Our target is the epsilon subunit of F0F1 ATP synthase from Metamycoplasma: MAKLFNITINTPDGLYLDEDIQIATFKTSQGYKGIMANATEFTAAIIPSKLILKYGDNTEKIYYVGTGIIHFKDNYMSIIINEISLTPLQKIKFEENEEAKKYSIIEQFSIKRNLIK

Our starting binder is an antibody Fv: VH: EVQLLESGGGVVQPGGSLRLSCAASGFTVSLFDMNWVRQAPGRGLEWVSAIDGDDGSTYYADSVKGRFTISRDNSKNTLYLQMNSLRAEDTAVYYCAKERRVDPGDKYRRHLQYWGQGTLVTVSS VL: DIVMTQSPLSLPVTPGEPASISCRSSQSLLNSNGNNLLDWYLQKPGQSPQLLIYLASLLKSGVPDRFSGSGSGTDFTLKISRVEAEDVGVYYCMQNLQNTFTFGQGTRLEIK

Modelled complex:
Amino acid sequence: MAKLFNITINTPDGLYLDEDIQIATFKTSQGYKGIMANATEFTAAIIPSKLILKYGDNTEKIYYVGTGIIHFKDNYMSIIINEISLTPLQKIKFEENEEAKKYSIIEQFSIKRNLIK
Amino acid sequence: EVQLLESGGGVVQPGGSLRLSCAASGFTVSLFDMNWVRQAPGRGLEWVSAIDGDDGSTYYADSVKGRFTISRDNSKNTLYLQMNSLRAEDTAVYYCAKERRVDPGDKYRRHLQYWGQGTLVTVSS
Amino acid sequence: DIVMTQSPLSLPVTPGEPASISCRSSQSLLNSNGNNLLDWYLQKPGQSPQLLIYLASLLKSGVPDRFSGSGSGTDFTLKISRVEAEDVGVYYCMQNLQNTFTFGQGTRLEIK
């Protein structure tokens, strides 16, 4: 039986998604990562890419996301992003190179400090 | 944080009208399916009405169809239930409830995620 | 309309013992994707209802593992392997197969 964890996704327009899921797959400067229940705490920057959510019934949903930050702790995943859609984000293209990595690190630091306070 | 706050309940005579409000915070009400559910004193839950977050289609239980109207005001982020031709059996605590996000083709995972505290409607002469 | 029938309507239990609640629907809740569209809600004394189980068997995150749901088609069961004092309240099943939802009558779980 797959173990579930909670995910929330917030945008500037407020709460976008609040779901129980089996696996979240997202892209960082180090490539795609998949997170399941009972993973250890982490914080990471998300770069423009697919966000793939696998639900408890094994169906998958693909979202297209901009930039943001993801935090996971105690089976709770919190995502804050500037943009999310069910269709590809044609307006924003980021290079998946050292420049994107640098910007993601700076954004992550700024967001983390604001959230922790 | 998602919060739902119902208001507008009170005492009304049979045949009267009331409008219930559900002020939402922490999410945009027009992006989610929203519901009214009622509970008569000492009784079980009864679903009353829903409004689709995608296309605004409305649905009603047979017991209220033609008398109640669900609506929303996006500028106030508020859900409404207009109740006309009230009857004694409409006496209940009325809850508003939020469903998960509405996505095309994703209707099979519907459930009532967040509930308000309720507002009491009493219909008596 | 889909009619939901729960049994028992009242369920006194001794703390630490198992509990089982039945829910029957007047028609199959199995959708075209092979999912059973059946929720379980708990209303604790003085509180609004809260979701426990969805798709008949999936526990809402944060719900203790002592809760389980099973069944398919028309017959569904909620089980508590070891009842605790915090579990008291009224349990409702709800069908969400159609655009209109219906609840069972509720099962009041009480500590003996």

Binder residues carry H: or L: for the heavy or light chain, target residues have no prefix, and numbering runs sequentially along each chain. Every structure and outcome you will meet is a computed prediction, untested at the bench.

The site centres on a target strand running from Tyr16 and Leu17 into the acidic Asp18, Glu19 and Asp20. CDR-H1 meets the loop just before it, around Leu15. CDR-H3 contacts the strand and reaches across to Tyr55, Thr59 and Lys61, while the light chain covers Lys3, Asp20, Gly56 and Asp57. The starting design is our first lead.

We begin with H:Phe32→Met and H:Tyr108→Asn. The phenylalanine, in CDR-H1, rests against Tyr16, and the tyrosine, in CDR-H3, hydrogen-bonds to Thr59. Predicted engagement of the target wanes, so we keep the starting design. The variant cannot be placed reliably, and either lost aromatic ring could be responsible.

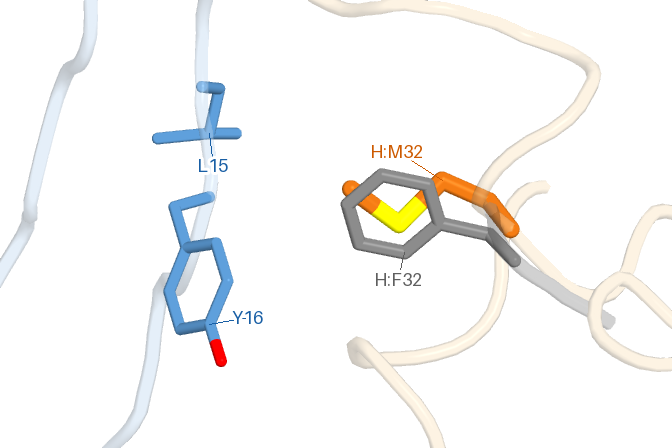
H:Phe32→Met near Leu15 and Tyr16, with the old side chain gray, the new one orange and target residues blue. Only one of the repeated predictions is pictured each time, with dashes for its possible hydrogen bonds; the text goes by what most predictions agree on, which may be fewer bonds.

Next come H:Gly26→Pro and H:Asp52→Ser. The CDR-H1 glycine hydrogen-bonds to Leu15, backbone to backbone, while the CDR-H2 aspartate has no lasting contact. Against the current lead, the predicted advantage goes to the variant, and both edits are carried forward. Proline keeps the backbone bond, and serine also lacks a steady partner. Proline may stiffen the loop in a useful shape, or losing a negative charge may suit this acidic site; we cannot separate the two.

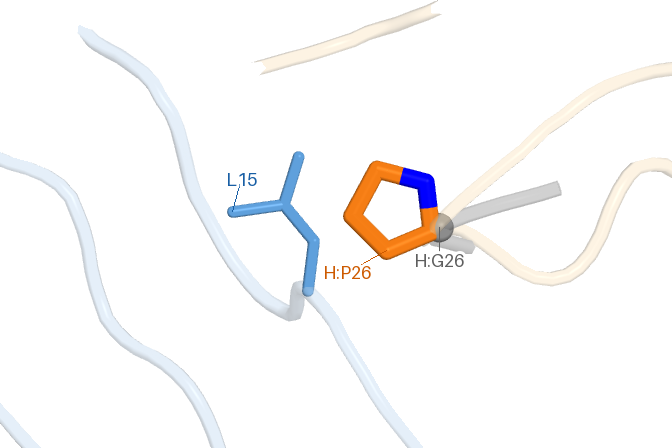
H:Gly26→Pro beside Leu15.

Now take H:Arg101→Tyr in CDR-H3. The arginine lies against Tyr16 and hydrogen-bonds to its backbone. This binder is predicted to be a far weaker hit than the current lead, and is dropped. No trustworthy pose emerges, but a rigid ring plausibly cannot reproduce arginine's flexible reach to the backbone.

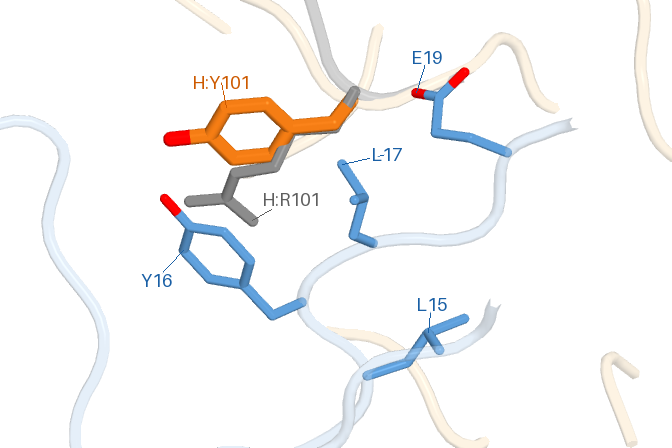
H:Arg101→Tyr laid onto the earlier design's pose, with Leu15, Tyr16, Leu17 and Glu19.

The following step pairs H:Arg100→Lys with L:Ser57→Gly. This arginine leans on Glu19 and forms a salt bridge with it; the CDR-L2 serine grazes Met1. Modelled engagement persists about unchanged, so the current lead stays. Lysine still lies against Glu19 without the salt bridge, and glycine still brushes Met1, suggesting that this bridge is dispensable.

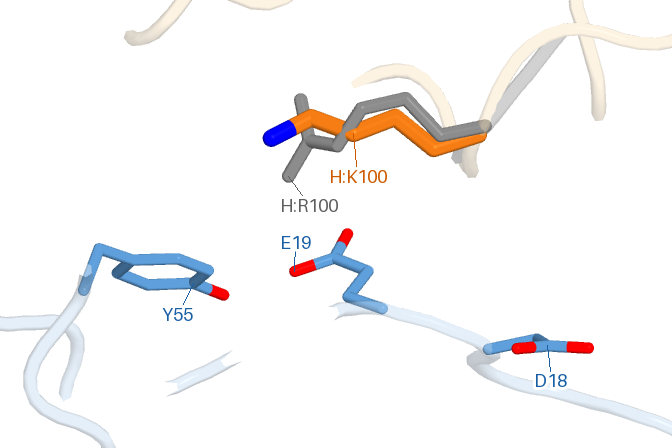
H:Arg100→Lys with Asp18, Glu19 and Tyr55.

With H:Arg101→Val, we return to the arginine that holds Tyr16 and its backbone. In predicted binding, the current lead has a large advantage and remains in place. The variant has no dependable pose. Valine is short and has no side-chain hydrogen-bond donor, which again suggests a need for a long, polar reach.

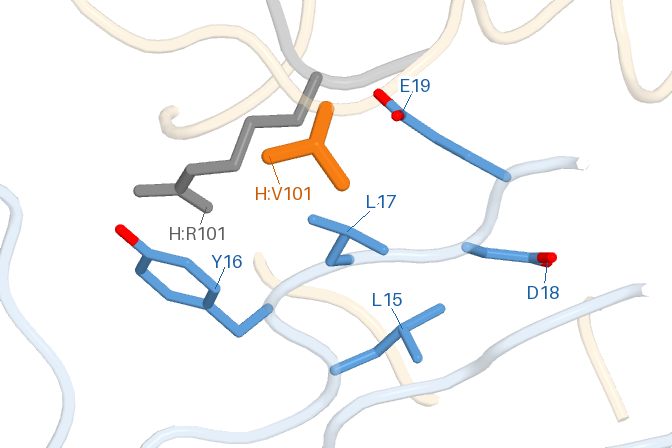
H:Arg101→Val beside the stretch from Leu15 to Glu19.

Further along CDR-H3 is H:Asp103→Thr. The aspartate sits against Lys61 and Leu86, salt-bridges to that lysine and hydrogen-bonds to Tyr63. This binder is a stronger predicted hit and becomes the current lead. Threonine keeps the Leu86 contact and hydrogen-bonds to Lys61, as does the backbone of H:Pro104 now. A neutral side chain is probably cheaper to bury beside leucine, and may let the loop settle closer.

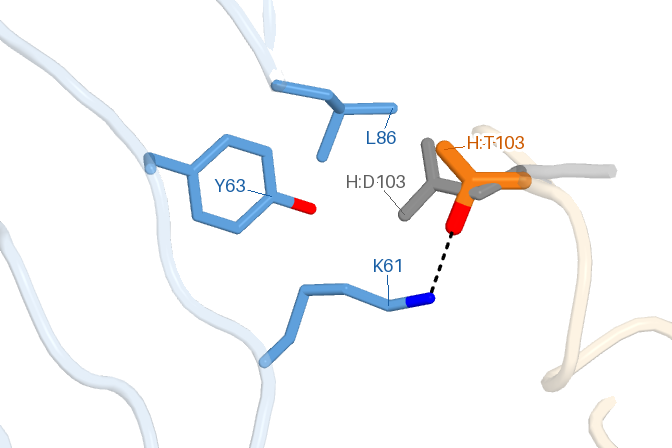
H:Asp103→Thr among Lys61, Tyr63 and Leu86.

Now we combine H:Tyr114→Ser, L:Tyr54→Phe and L:Ser57→Ile. The CDR-H3 tyrosine touches and hydrogen-bonds to Asp18, the light-chain framework tyrosine skims Leu4 and Asp20, and the serine grazes Met1. Computed engagement intensifies, and all three edits join the current lead. H:Ser114 gives up Asp18, while L:Phe54 settles against Leu4 and Asp20, and L:Ile57 against Met1. Closer nonpolar packing may help, though this step cannot credit any one edit.

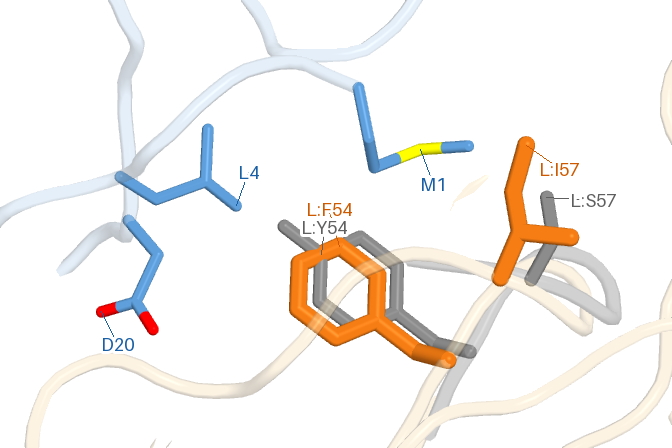
L:Tyr54→Phe and L:Ser57→Ile with Met1, Leu4 and Asp20.

Consider H:Thr103→Asp with H:Gln113→Lys. The threonine now rests on Leu86; the glutamine, also in CDR-H3, touches Asp18 and hydrogen-bonds to its backbone. The predicted advantage lies with the current lead, which we keep. Aspartate regains its old contacts, and lysine adds salt bridges to Asp18 and Asp20. But H:Pro104 loses its bond to Lys61, H:Tyr108 its bond to Asp57 and L:Lys60 its bridge to Asp20, while H:Arg100 sits near the like-charged Lys61. The new charge pairs seem to cost more nearby than they return.

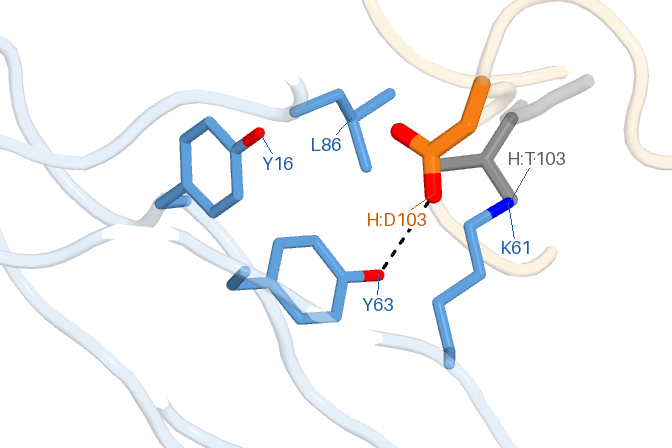
H:Thr103→Asp with Tyr16, Lys61, Tyr63 and Leu86.

Next, L:Ile57→Ser alone reverts the residue lying against Met1. The binder is predicted to be a comparable hit, and the current lead keeps its isoleucine. Serine packs against Met1 too, so the earlier gain probably owes more to L:Phe54, H:Ser114 or both.

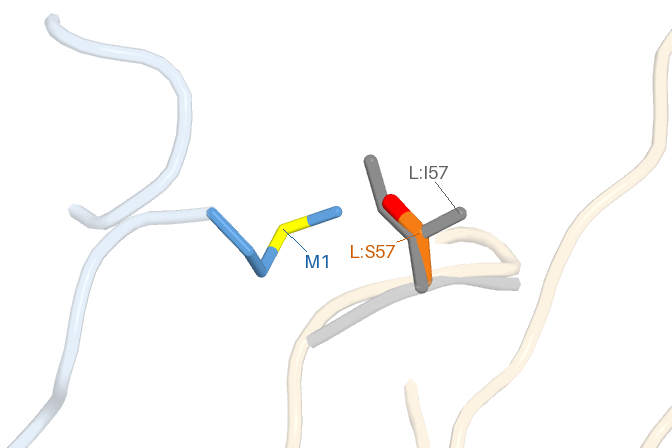
L:Ile57→Ser beside Met1.

In CDR-H1, H:Phe32→Asp replaces a ring that now only skims Leu15 and Tyr16. Predicted engagement wanes sharply, and the edit is discarded. Aspartate finds no steady partner. Although H:Pro26 gains packing against Leu15, H:Tyr108 loses its Asp57 bond and L:Phe54 its Asp20 packing. The ring may support the surrounding loops, and a negative charge may be unwelcome near the acidic strand.

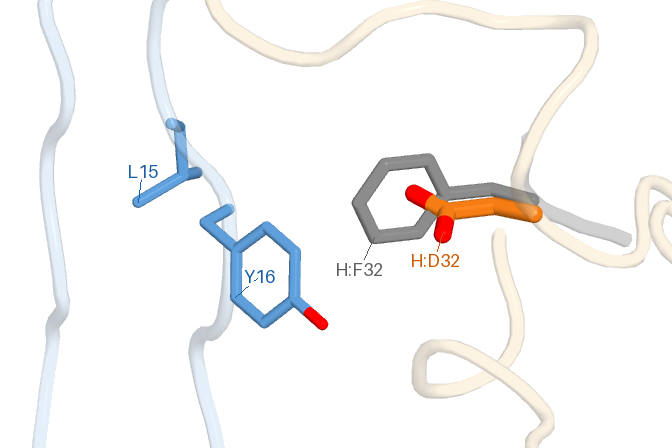
H:Phe32→Asp near Leu15 and Tyr16.

Over in CDR-L1, L:Asn35→Tyr changes a residue that just reaches Asp57. Modelled binding favors the current lead, so asparagine stays. Tyrosine makes fuller contact with Asp57, which alone does not explain the loss; perhaps the ring screens that carboxylate from water without offering a hydrogen bond.

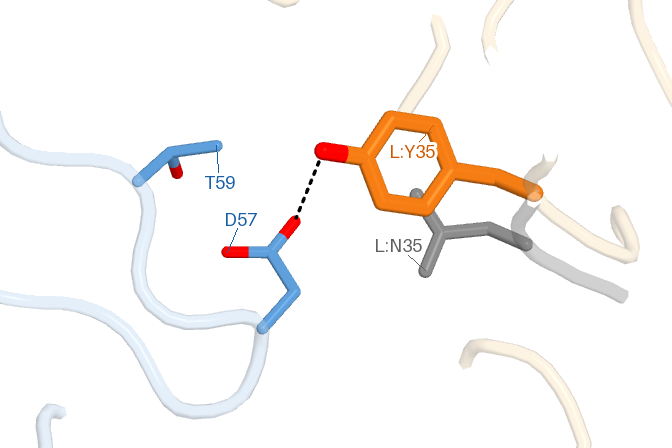
L:Asn35→Tyr with Asp57 and Thr59.

Then comes H:Pro104→Leu, at the CDR-H3 residue whose backbone bonds to Lys61. This binder is a weaker predicted hit than the current lead and is set aside. The backbone bond survives, so the contacts offer no explanation, though proline's rigidity may help shape the loop.

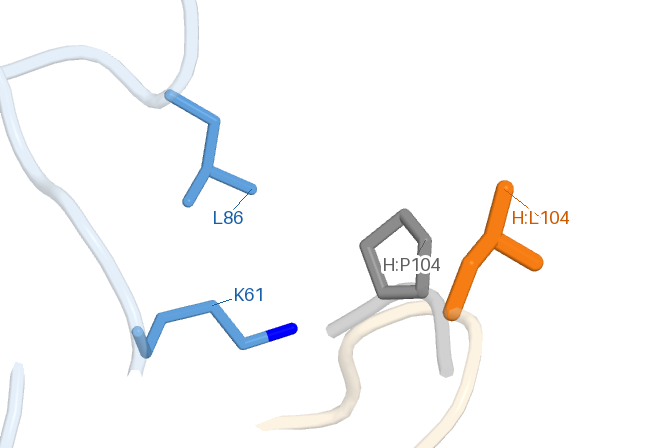
H:Pro104→Leu near Lys61 and Leu86.

Another step combines H:Pro26→Gly, H:Arg109→Tyr and L:Leu59→Asp. The proline bonds to the Leu15 backbone, and the CDR-L2 leucine brushes Leu4. The CDR-H3 arginine lies on Tyr55, salt-bridges to Asp57 and hydrogen-bonds to Thr59. Computed engagement falls steeply, and none of the edits is kept. Glycine only grazes Leu15, aspartate Leu4, and tyrosine Glu19 and Tyr55. H:Tyr108 loses its Asp57 bond, although H:Thr28 gains a bond to the Asp13 backbone and H:Phe32 closes on Leu15. Losing arginine's network is a plausible cause, but the other edits may contribute.

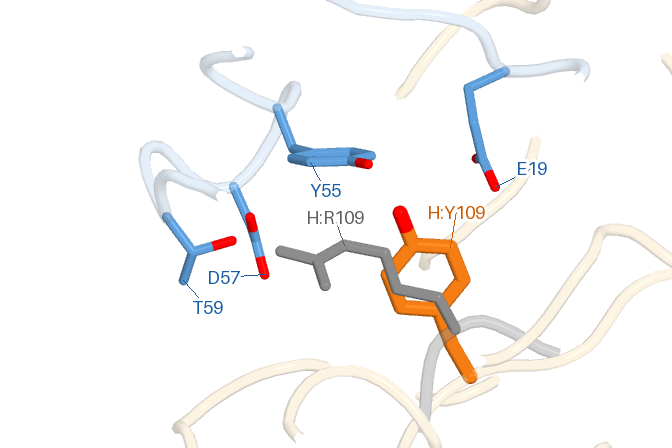
H:Arg109→Tyr with Glu19, Tyr55, Asp57 and Thr59.

Now take H:Arg100→His with H:Tyr108→Asn. The arginine pairs with Glu19, and the tyrosine hydrogen-bonds to Asp57. The predicted advantage goes to the current lead, which stands. Histidine touches Glu19 and bonds to the Asp18 backbone, and asparagine keeps the Asp57 bond. Yet H:Arg109 loses its links to Asp57 and Thr59 and sits near the positive Lys61, which no longer bonds to H:Pro104. The harm may therefore be indirect.

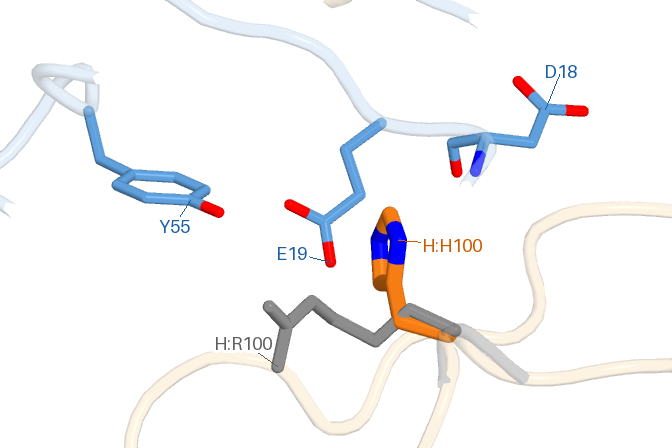
H:Arg100→His with Asp18, Glu19 and Tyr55.

We turn to H:Arg101→Gln, L:Leu58→Pro and L:Leu59→Asp. The arginine holds Tyr16, while the CDR-L2 leucines respectively rest on Gly56 and brush Leu4. This binder is predicted to be a far weaker hit than the current lead, and we leave it behind. Its pose is unresolved. That fits the other H:Arg101 replacements, although the light-chain edits could also disturb their loop.

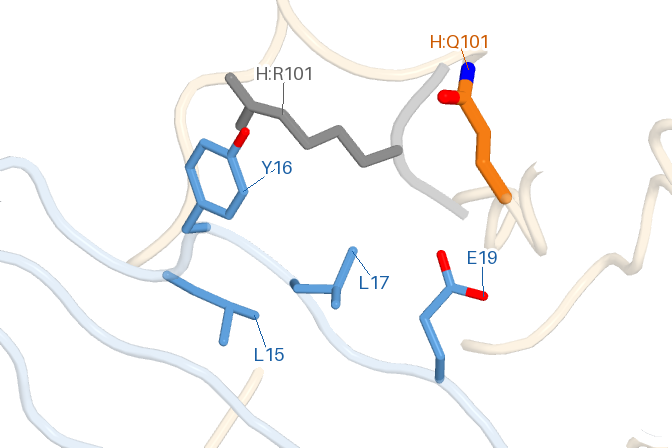
H:Arg101→Gln laid onto the earlier design's pose, with Leu15, Tyr16, Leu17 and Glu19.

The best design overall carries H:Gly26→Pro, H:Asp52→Ser, H:Asp103→Thr, H:Tyr114→Ser, L:Tyr54→Phe and L:Ser57→Ile. It is predicted to bind far better than the start, with a confidently modelled interface.

Here is its sequence: VH: EVQLLESGGGVVQPGGSLRLSCAASPFTVSLFDMNWVRQAPGRGLEWVSAISGDDGSTYYADSVKGRFTISRDNSKNTLYLQMNSLRAEDTAVYYCAKERRVTPGDKYRRHLQSWGQGTLVTVSS VL: DIVMTQSPLSLPVTPGEPASISCRSSQSLLNSNGNNLLDWYLQKPGQSPQLLIFLAILLKSGVPDRFSGSGSGTDFTLKISRVEAEDVGVYYCMQNLQNTFTFGQGTRLEIK

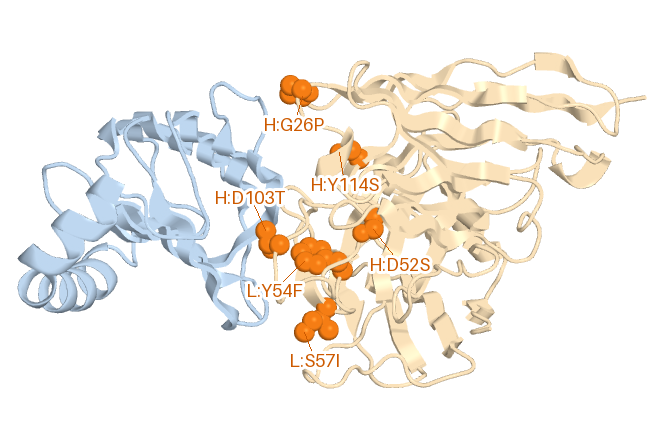
The whole final complex, with the target pale blue, the binder pale orange and side chains that differ from the start as orange spheres.

So what does this target want? The predictions favor arginine at H:101 reaching the Tyr16 backbone, phenylalanine at H:32 despite its light contact, and neutral threonine followed by proline at H:103 and H:104, beside Leu86 and Lys61. Less certainly, because the edits came in groups, they favor arginine at H:109 and tyrosine at H:108 facing Asp57, proline at H:26 by Leu15, phenylalanine at L:54 against Leu4, and serines at H:52 and H:114. Lysine appears tolerated at H:100, and L:57 is permissive.

They argue against aspartate at H:32 or H:103, a bulky tyrosine at L:35, and adding salt bridges at the expense of the hydrogen bonds that CDR-H3 already makes.